# Design review: a nanobody against a Rhodobacterales VOC family protein

The target was a VOC family protein from Rhodobacterales.

Target sequence: MTQDTATNRHGDIVWSELHLRDMEAQKAFYSAVAGWTFDSKPLADGSGDYVVAMQDGRPIAGFLDMGTMPHLDGVPTHWLTYIGVEDVDKSVAAVVASGGTLHRPVFDIPDVGRVAVITDAGGAKLALMTQAS

Starting nanobody, numbered sequentially along the chain: QVQLVESGGGLVQAGGSLRLSCAASGFNFLFSYMYWYRQAPGKEREWVAAIFGYLGITEYADSVKGRFTISRDNAKNTVYLQMNSLKPEDTAVYYCYVNLRGEYWGQGTQVTVSA

Backbone model:
């Protein structure tokens, strides 16, 4: 019998986030296609809204508007998968050694964790995260 | 496996304050919505407040807006409910709750507000 539950382990997919430019159109799409509902709240720092896609009272994914992020101008709409790792700085060394690319220095999100946004050896963009402890 | 343990309840006079805590374990706290519910004697359990761990997104029942503040500490997997300006009608057992393809409830902590 396994005691393992929803606790995150190294290598798990821990979150998915849609980076988008038309929030209402995308909400309508996923409502029609997947039956998702949405919980939309302003961020405490006034930088805009974060939207959580929900199903049966459970968070499914985040929706993030790139329109408020000038450094992302020109980046097409995409899904960003988060893979949890024990030590993101160590994992980034492995990313580079394995033919991937780190797009910006590893950064911290206060009270959340330490994040690296990368492209894998085949061109897929994703994030690695070490959660705050 | 999934555990929710509330604490911080007690007896307080009207106008007073209490801070409740809910220690959580056994699930992905950061990417979960955590809820406080309450149940007064002879009444149905009612929703009070919610928080999403990742960005601290909060929501409140109308009856507590401006008086109660939900917060969390992601490193400690703990949710808090700061209750200010307490009224006798806030008297209830307060429950921590999470939905993880099933409902999980804590054991509850009693809050009693005397006139």
């Amino acid at each position: 019998m396994t005691q393992d539950t929803a606790t995150n382990r190294h290598g798990d997919i821990v979150w998915s986030e849609l980076h988008l430019r038309d929030m209402e159109a995308q909400k309508a799409f996923y409502s029609a296609v997947a039956g998702w509902t949405f919980d939309s709240k302003p961020l405490a720092d006034g930088s805009g809204d974060y939207v959580v896609a929900m199903q049966d009272g459970r968070p499914i994914a985040g929706f993030l508007d790139m329109g408020t992020m000038p450094h992302l101008d020109g980046v097409p709409t995409h899904w960003l998968t988060y893979i949890g790792v024990e030590d993101v700085d160590k994992s980034v060394a492995a990313v580079v050694a394995s033919g991937g690319t780190l797009h910006r220095p590893v950064f911290d999100i206060p009270d959340v964790g330490r994040v690296a946004v990368i492209t894998d050896a085949g061109g897929a963009k994703l994030a690695l995260m070490t959660q705050a402890s | 496996q999934v555990q929710l343990v509330e604490s911080g309840g007690g007896l307080v006079q009207a106008g007073g304050s209490l801070r409740l805590s809910c220690a959580a374990s056994g699930f992905n706290f950061l990417f979960s919505y955590m809820y406080w519910y309450r149940q007064a004697p002879g009444k149905e359990r009612e929703w009070v407040a919610a928080i999403f761990g990742y960005l601290g997104i909060t929501e409140y029942a109308d009856s507590v807006k401006g008086r109660f503040t939900i917060s969390r500490d992601n490193a400690k997997n703990t949710v808090y409910l700061q209750m200010n300006s307490l009224k006798p009608e806030d008297t209830a057992v307060y429950y921590c709750y999470v939905n993880l393809r099933g409902e999980y409830w804590g054991q509850g902590t009693q809050v009693t507000v005397s006139a």

All structures and binding effects described here were computed rather than measured.

## 1. Glu59Phe and Arg101Tyr

The binder's Glu59 (CDR2) lay against target Lys41, near the like-charged Asp39, and its Arg101 (CDR3) rested on target Arg58. Predicted binding after both mutations was far worse than that of the reference, the starting design. The variant could not be placed reliably on the target. Removing apparent charge clashes may have cost useful contacts, such as Glu59's with the lysine, but neither mutation was tested alone.

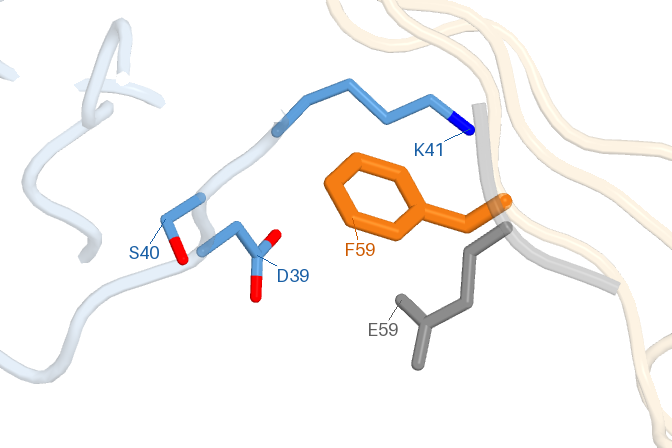
Glu59Phe beside target Asp39, Ser40 and Lys41, with the old side chain gray, the new one orange and target residues blue. Each close-up shows one of several predicted models, with close polar atoms joined by dashes; a bond that most other predictions lack is treated as absent in the text.

## 2. Ile57Pro

Ile57, in the binder's CDR2, packed against target Lys41 and Tyr50. Next to the reference, the variant was predicted to bind worse. Proline kept the Lys41 contact but lost Tyr50, probably because its compact ring has less reach.

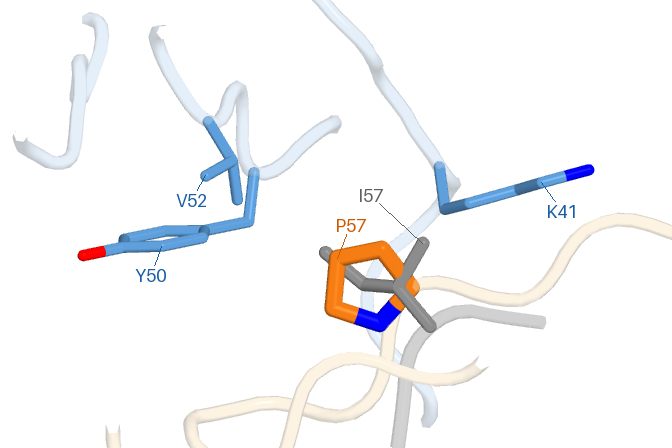
Ile57Pro with target Lys41, Tyr50 and Val52.

## 3. Leu30Gly

The binder's Leu30 (CDR1) sat against target Val112 and Gln131. Taken on its own, the mutation appeared to disfavor predicted binding strongly. No dependable pose emerged. Glycine presumably left this partly hydrophobic patch uncovered and loosened the loop.

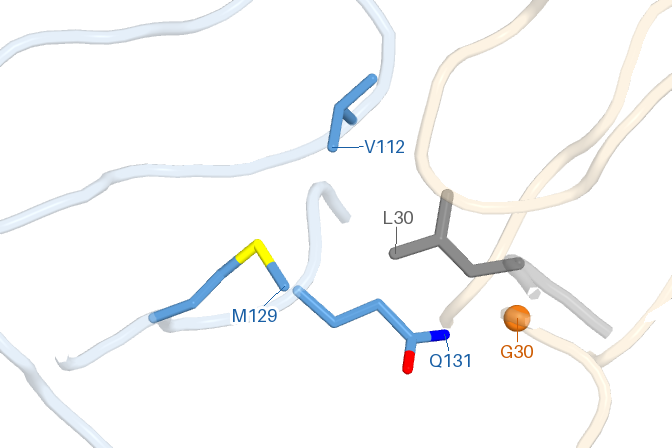
Leu30Gly with target Val112, Met129 and Gln131.

## 4. Asn28Phe and Asn99Pro

The binder's Asn28 (CDR1) touched and hydrogen-bonded to target Asn8, while its Asn99 (CDR3) bonded to the backbone of target Asp56 and leaned on Arg58. The pair seemed to hurt modelled binding badly. The pose became uncertain. Neither replacement side chain can form an amide's hydrogen bonds, a plausible cause, though their effects could not be separated.

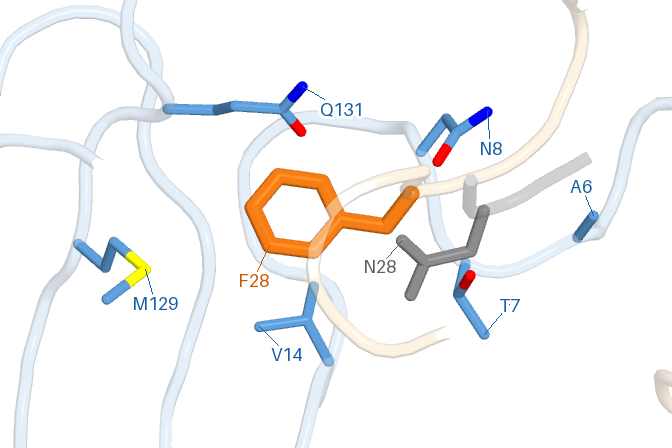
Asn28Phe among target residues including Thr7, Asn8 and Val14.

## 5. Tyr54Leu

The binder's Tyr54 (CDR2) lay against target Tyr50 and Val112. According to the model, leucine here likely diminished binding by a large margin. No trustworthy complex formed. Hydrophobicity alone seemed insufficient, suggesting that the site suits a broad, flat ring.

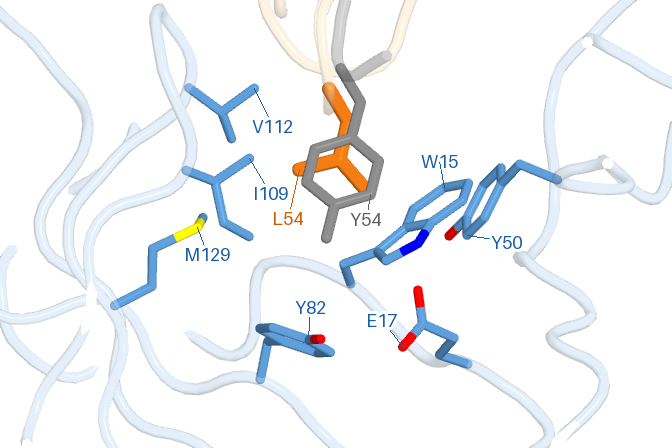
Tyr54Leu among target residues including Trp15, Tyr50 and Val112.

## 6. Ile57Glu

This mutation replaced the binder's isoleucine beside target Lys41 and Tyr50 with an acid. The variant was predicted to bind much less strongly than the reference. Its placement was unresolved. Glutamate could in principle pair with the lysine, but it probably sacrificed nonpolar packing and added negative charge near target Asp39 and binder Glu59.

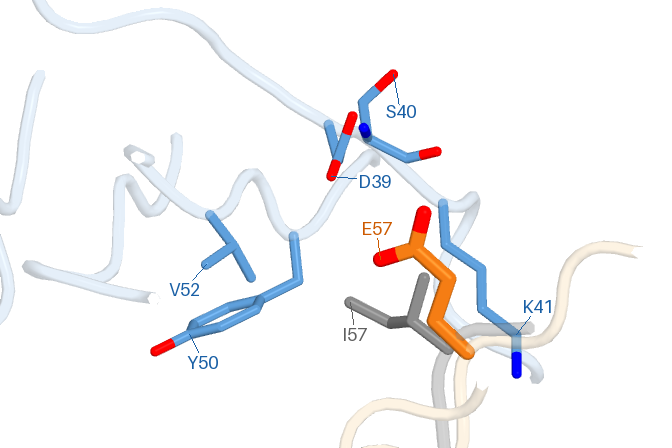
Ile57Glu with target residues including Asp39, Lys41 and Tyr50.

## 7. Phe52Leu and Leu55Phe

In the binder's CDR2, Phe52 contacted target Trp15, Val52 and Pro59, and Leu55 contacted target Leu43 and Tyr50. Computed binding after the exchange was far worse than that of the reference. No reliable pose was found. The loop's composition was unchanged, so the location of the ring evidently mattered.

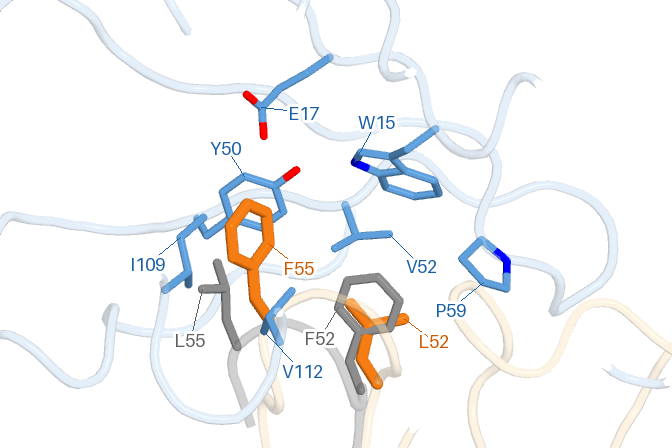
Phe52Leu and Leu55Phe with target residues including Trp15, Tyr50, Val52 and Pro59.

## 8. Gly26Asn and Phe52Leu

The binder's Gly26 (CDR1) only grazed target Ala6 and Thr7, whereas its Phe52 lay against target Trp15, Val52 and Pro59. Next to the reference, this variant was expected to bind far worse. It also lacked a credible pose. Phe52Leu, shared with the previous variant, was the likelier cause, since leucine offers less surface to a tryptophan, but it was never isolated.

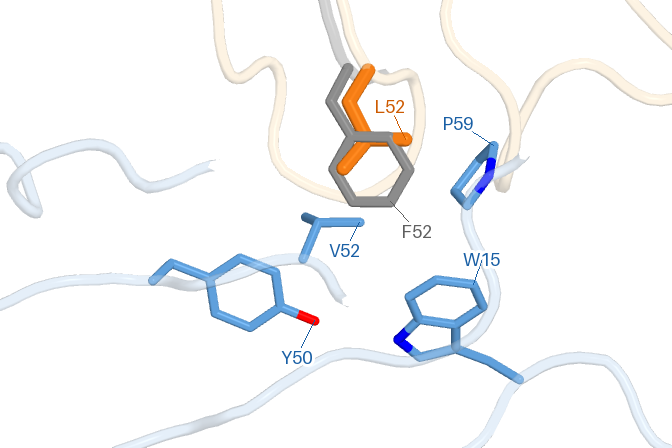
Phe52Leu with target Trp15, Tyr50, Val52 and Pro59.

## 9. Gly26Ser and Phe27Gln

Both CDR1 residues of the binder only brushed target Ala6 and Thr7. Taken together, the mutations appeared to disfavor predicted binding. The pose was uncertain, and such faint contacts did not explain the loss. Phe27 may have supported the loop's own shape.

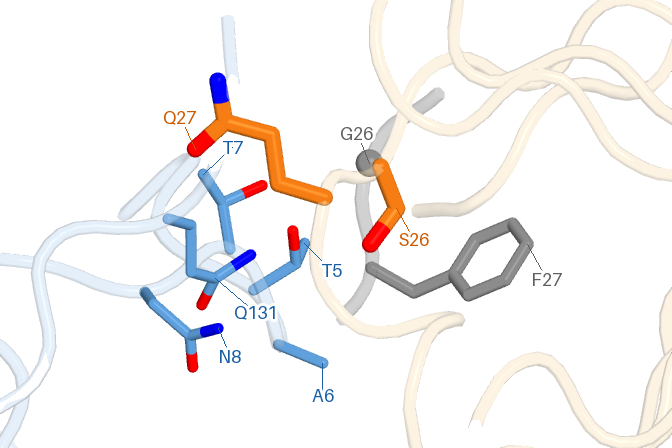
Gly26Ser and Phe27Gln, laid onto the earlier design's pose, near target Ala6, Thr7 and Asn8.

## 10. Gly53Asn

Gly53, in the binder's CDR2, had no consistent contact with the target. The mutation seemed to help modelled binding, and the variant became the reference.

Asn53 made no steady contact either. Elsewhere, the binder's framework gained hydrogen bonds to target Gln131, from Asn77 and the backbone of Asn74, while binder Asn99 stopped packing against target Arg58. The benefit was probably indirect, perhaps through a change in loop shape that reseated the nanobody.

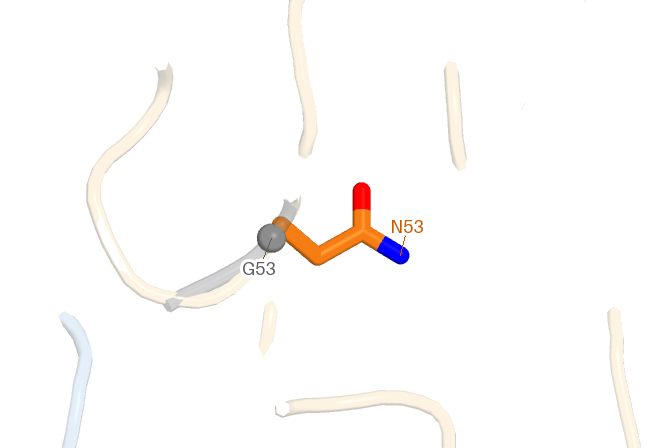
Gly53Asn, with no target residue close enough to be drawn.

## 11. Asn99Val

The binder's Asn99 still hydrogen-bonded to the backbone of target Asp56. By the model's account, valine likely diminished binding, and it was not kept.

Val99 rested on target Gly57 but could not supply that bond, the probable cost. Binder Asn28 also lost its packing against target Asn8, and binder Asn77 its bond to target Gln131. Binder Arg101 was no longer close to the like-charged target Arg58, which did not compensate.

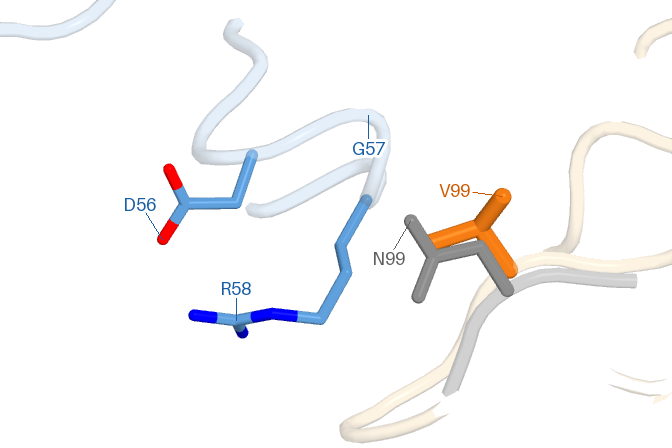
Asn99Val with target Asp56, Gly57 and Arg58.

## 12. Ile57Phe and Leu100Val

In this reference, the binder's Ile57 packed only against target Lys41, and its Leu100 (CDR3) skimmed target Arg58. The variant was predicted to bind more strongly, and both mutations were carried forward.

Phe57 reached both Lys41 and Tyr50 of the target, although binder Leu55 lost contact with target Leu43. Val100 remained peripheral. A ring can cover a lysine's aliphatic stem and a neighboring tyrosine, which would fit the poorer predictions for proline and glutamate, but a contribution from Val100 could not be excluded.

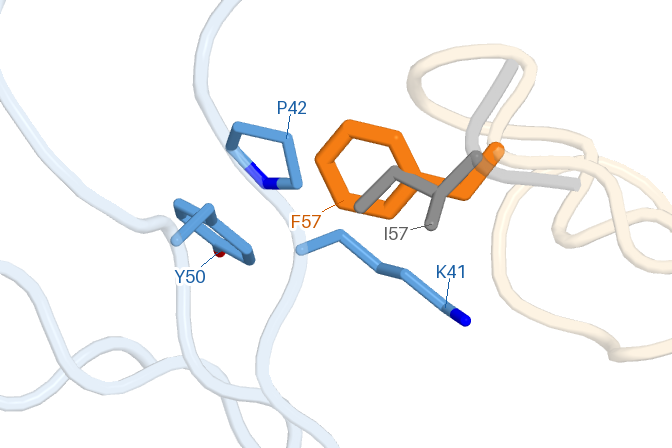
Ile57Phe with target Lys41, Pro42 and Tyr50.

## 13. Gly26Asn and Tyr54Phe

The binder's Gly26 lightly touched target Thr5, Ala6 and Thr7, and its Tyr54 packed against target Tyr50 and Val112. Predicted binding after these mutations was better than that of the reference, which this variant replaced.

Asn26 grazed target Gln3 and Thr7, while Phe54 kept the tyrosine's partners. Set beside Tyr54Leu, this suggested that the ring mattered and the hydroxyl was dispensable. The contacts did not reveal which mutation produced the gain.

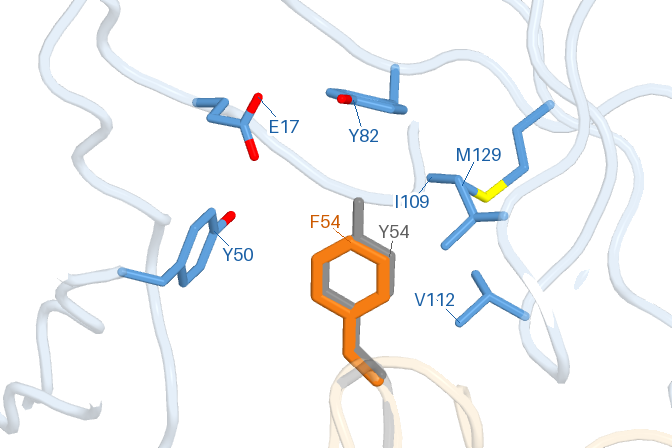
Tyr54Phe among target residues including Glu17, Tyr50 and Val112.

## 14. Asn26Gly and Ser32Tyr

In the binder's CDR1, Asn26 had only glancing contact with target Gln3 and Thr7, as did Ser32 with target Pro59. Next to the reference, the variant was computed to bind far worse, and it was dropped.

Gly26 brushed target Asp4 and Ala6, Tyr32 still hardly reached Pro59, and binder Ala75 lost its packing against target Ala132. These small changes did not explain so large a drop. Earlier references had contained Gly26, so crowding by the bulky tyrosine was a possible but untested cause.

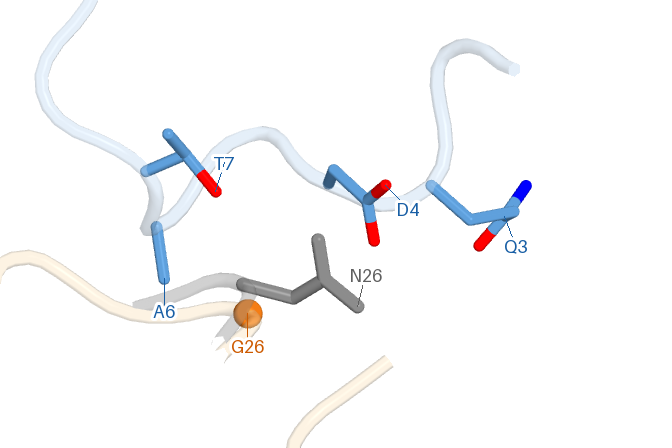
Asn26Gly near target Gln3, Asp4, Ala6 and Thr7.

## 15. Leu55Phe

The binder's Leu55 now packed only against target Tyr50. Taken on its own, phenylalanine appeared to disfavor predicted binding, and the reference stood.

Phe55 touched both Leu43 and Tyr50 of the target, but binder Phe54 lost its hold on Tyr50. The neighboring rings may have competed for the same tyrosine, so that the added contact displaced a more useful one.

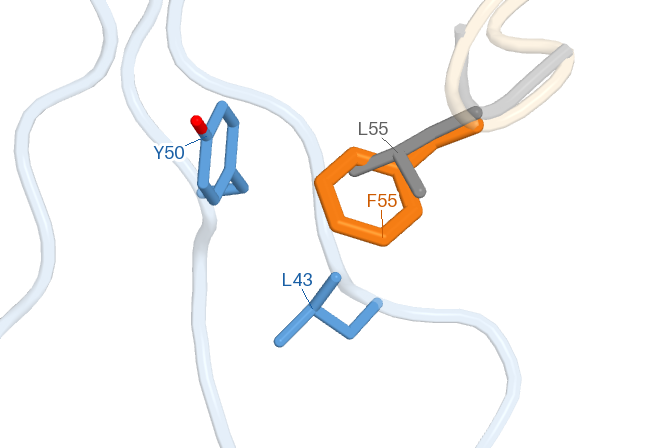
Leu55Phe with target Leu43 and Tyr50.

## Final design and what the predictions favor

The best design was variant 13, carrying Gly26Asn, Gly53Asn, Tyr54Phe, Ile57Phe and Leu100Val. It was predicted to bind far better than the starting nanobody, with a confidently modelled interface.

Final sequence: QVQLVESGGGLVQAGGSLRLSCAASNFNFLFSYMYWYRQAPGKEREWVAAIFNFLGFTEYADSVKGRFTISRDNAKNTVYLQMNSLKPEDTAVYYCYVNVRGEYWGQGTQVTVSA

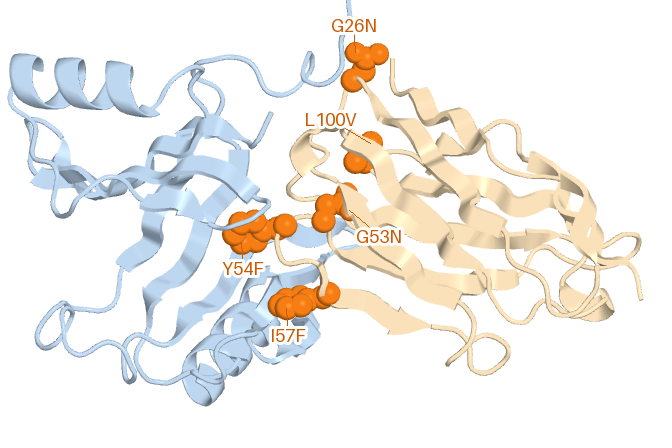
The final complex, with the target pale blue, the binder pale orange and side chains that differ from the start shown as orange spheres.

The predictions favored a well-fitted hydrophobic center. In CDR2, this meant aromatic rings at position 52 (against target Trp15, Val52 and Pro59), 54 (target Tyr50 and Val112) and 57 (target Lys41 and Tyr50), with the smaller leucine at 55 and a non-contacting asparagine at 53. In CDR1, Leu30 covered target Val112 and Gln131. The untested Phe31 met target Val14, Trp15 and Met129, while Tyr33, also untested, bonded to target Asp39 and packed against Met54 and Pro59.

Around that center, the favored designs kept polar partners. Binder Asn28 bonded to target Asn8 and the Val14 backbone, Asn99 to the target's Asp56 backbone, and framework Asn74 and Asn77 to target Gln131, with Asn74 also reaching the Asp111 backbone. Binder Glu59 formed a salt bridge with target Lys41 despite the nearby Asp39.

The predictions argued against glycine at binder position 30, leucine at 54, phenylalanine at 55, proline or glutamate at 57, and valine at 99. On evidence from paired mutations only, they also discouraged leucine at 52, glutamine at 27, tyrosine at 32, and aromatic replacements for Asn28, Glu59 or Arg101.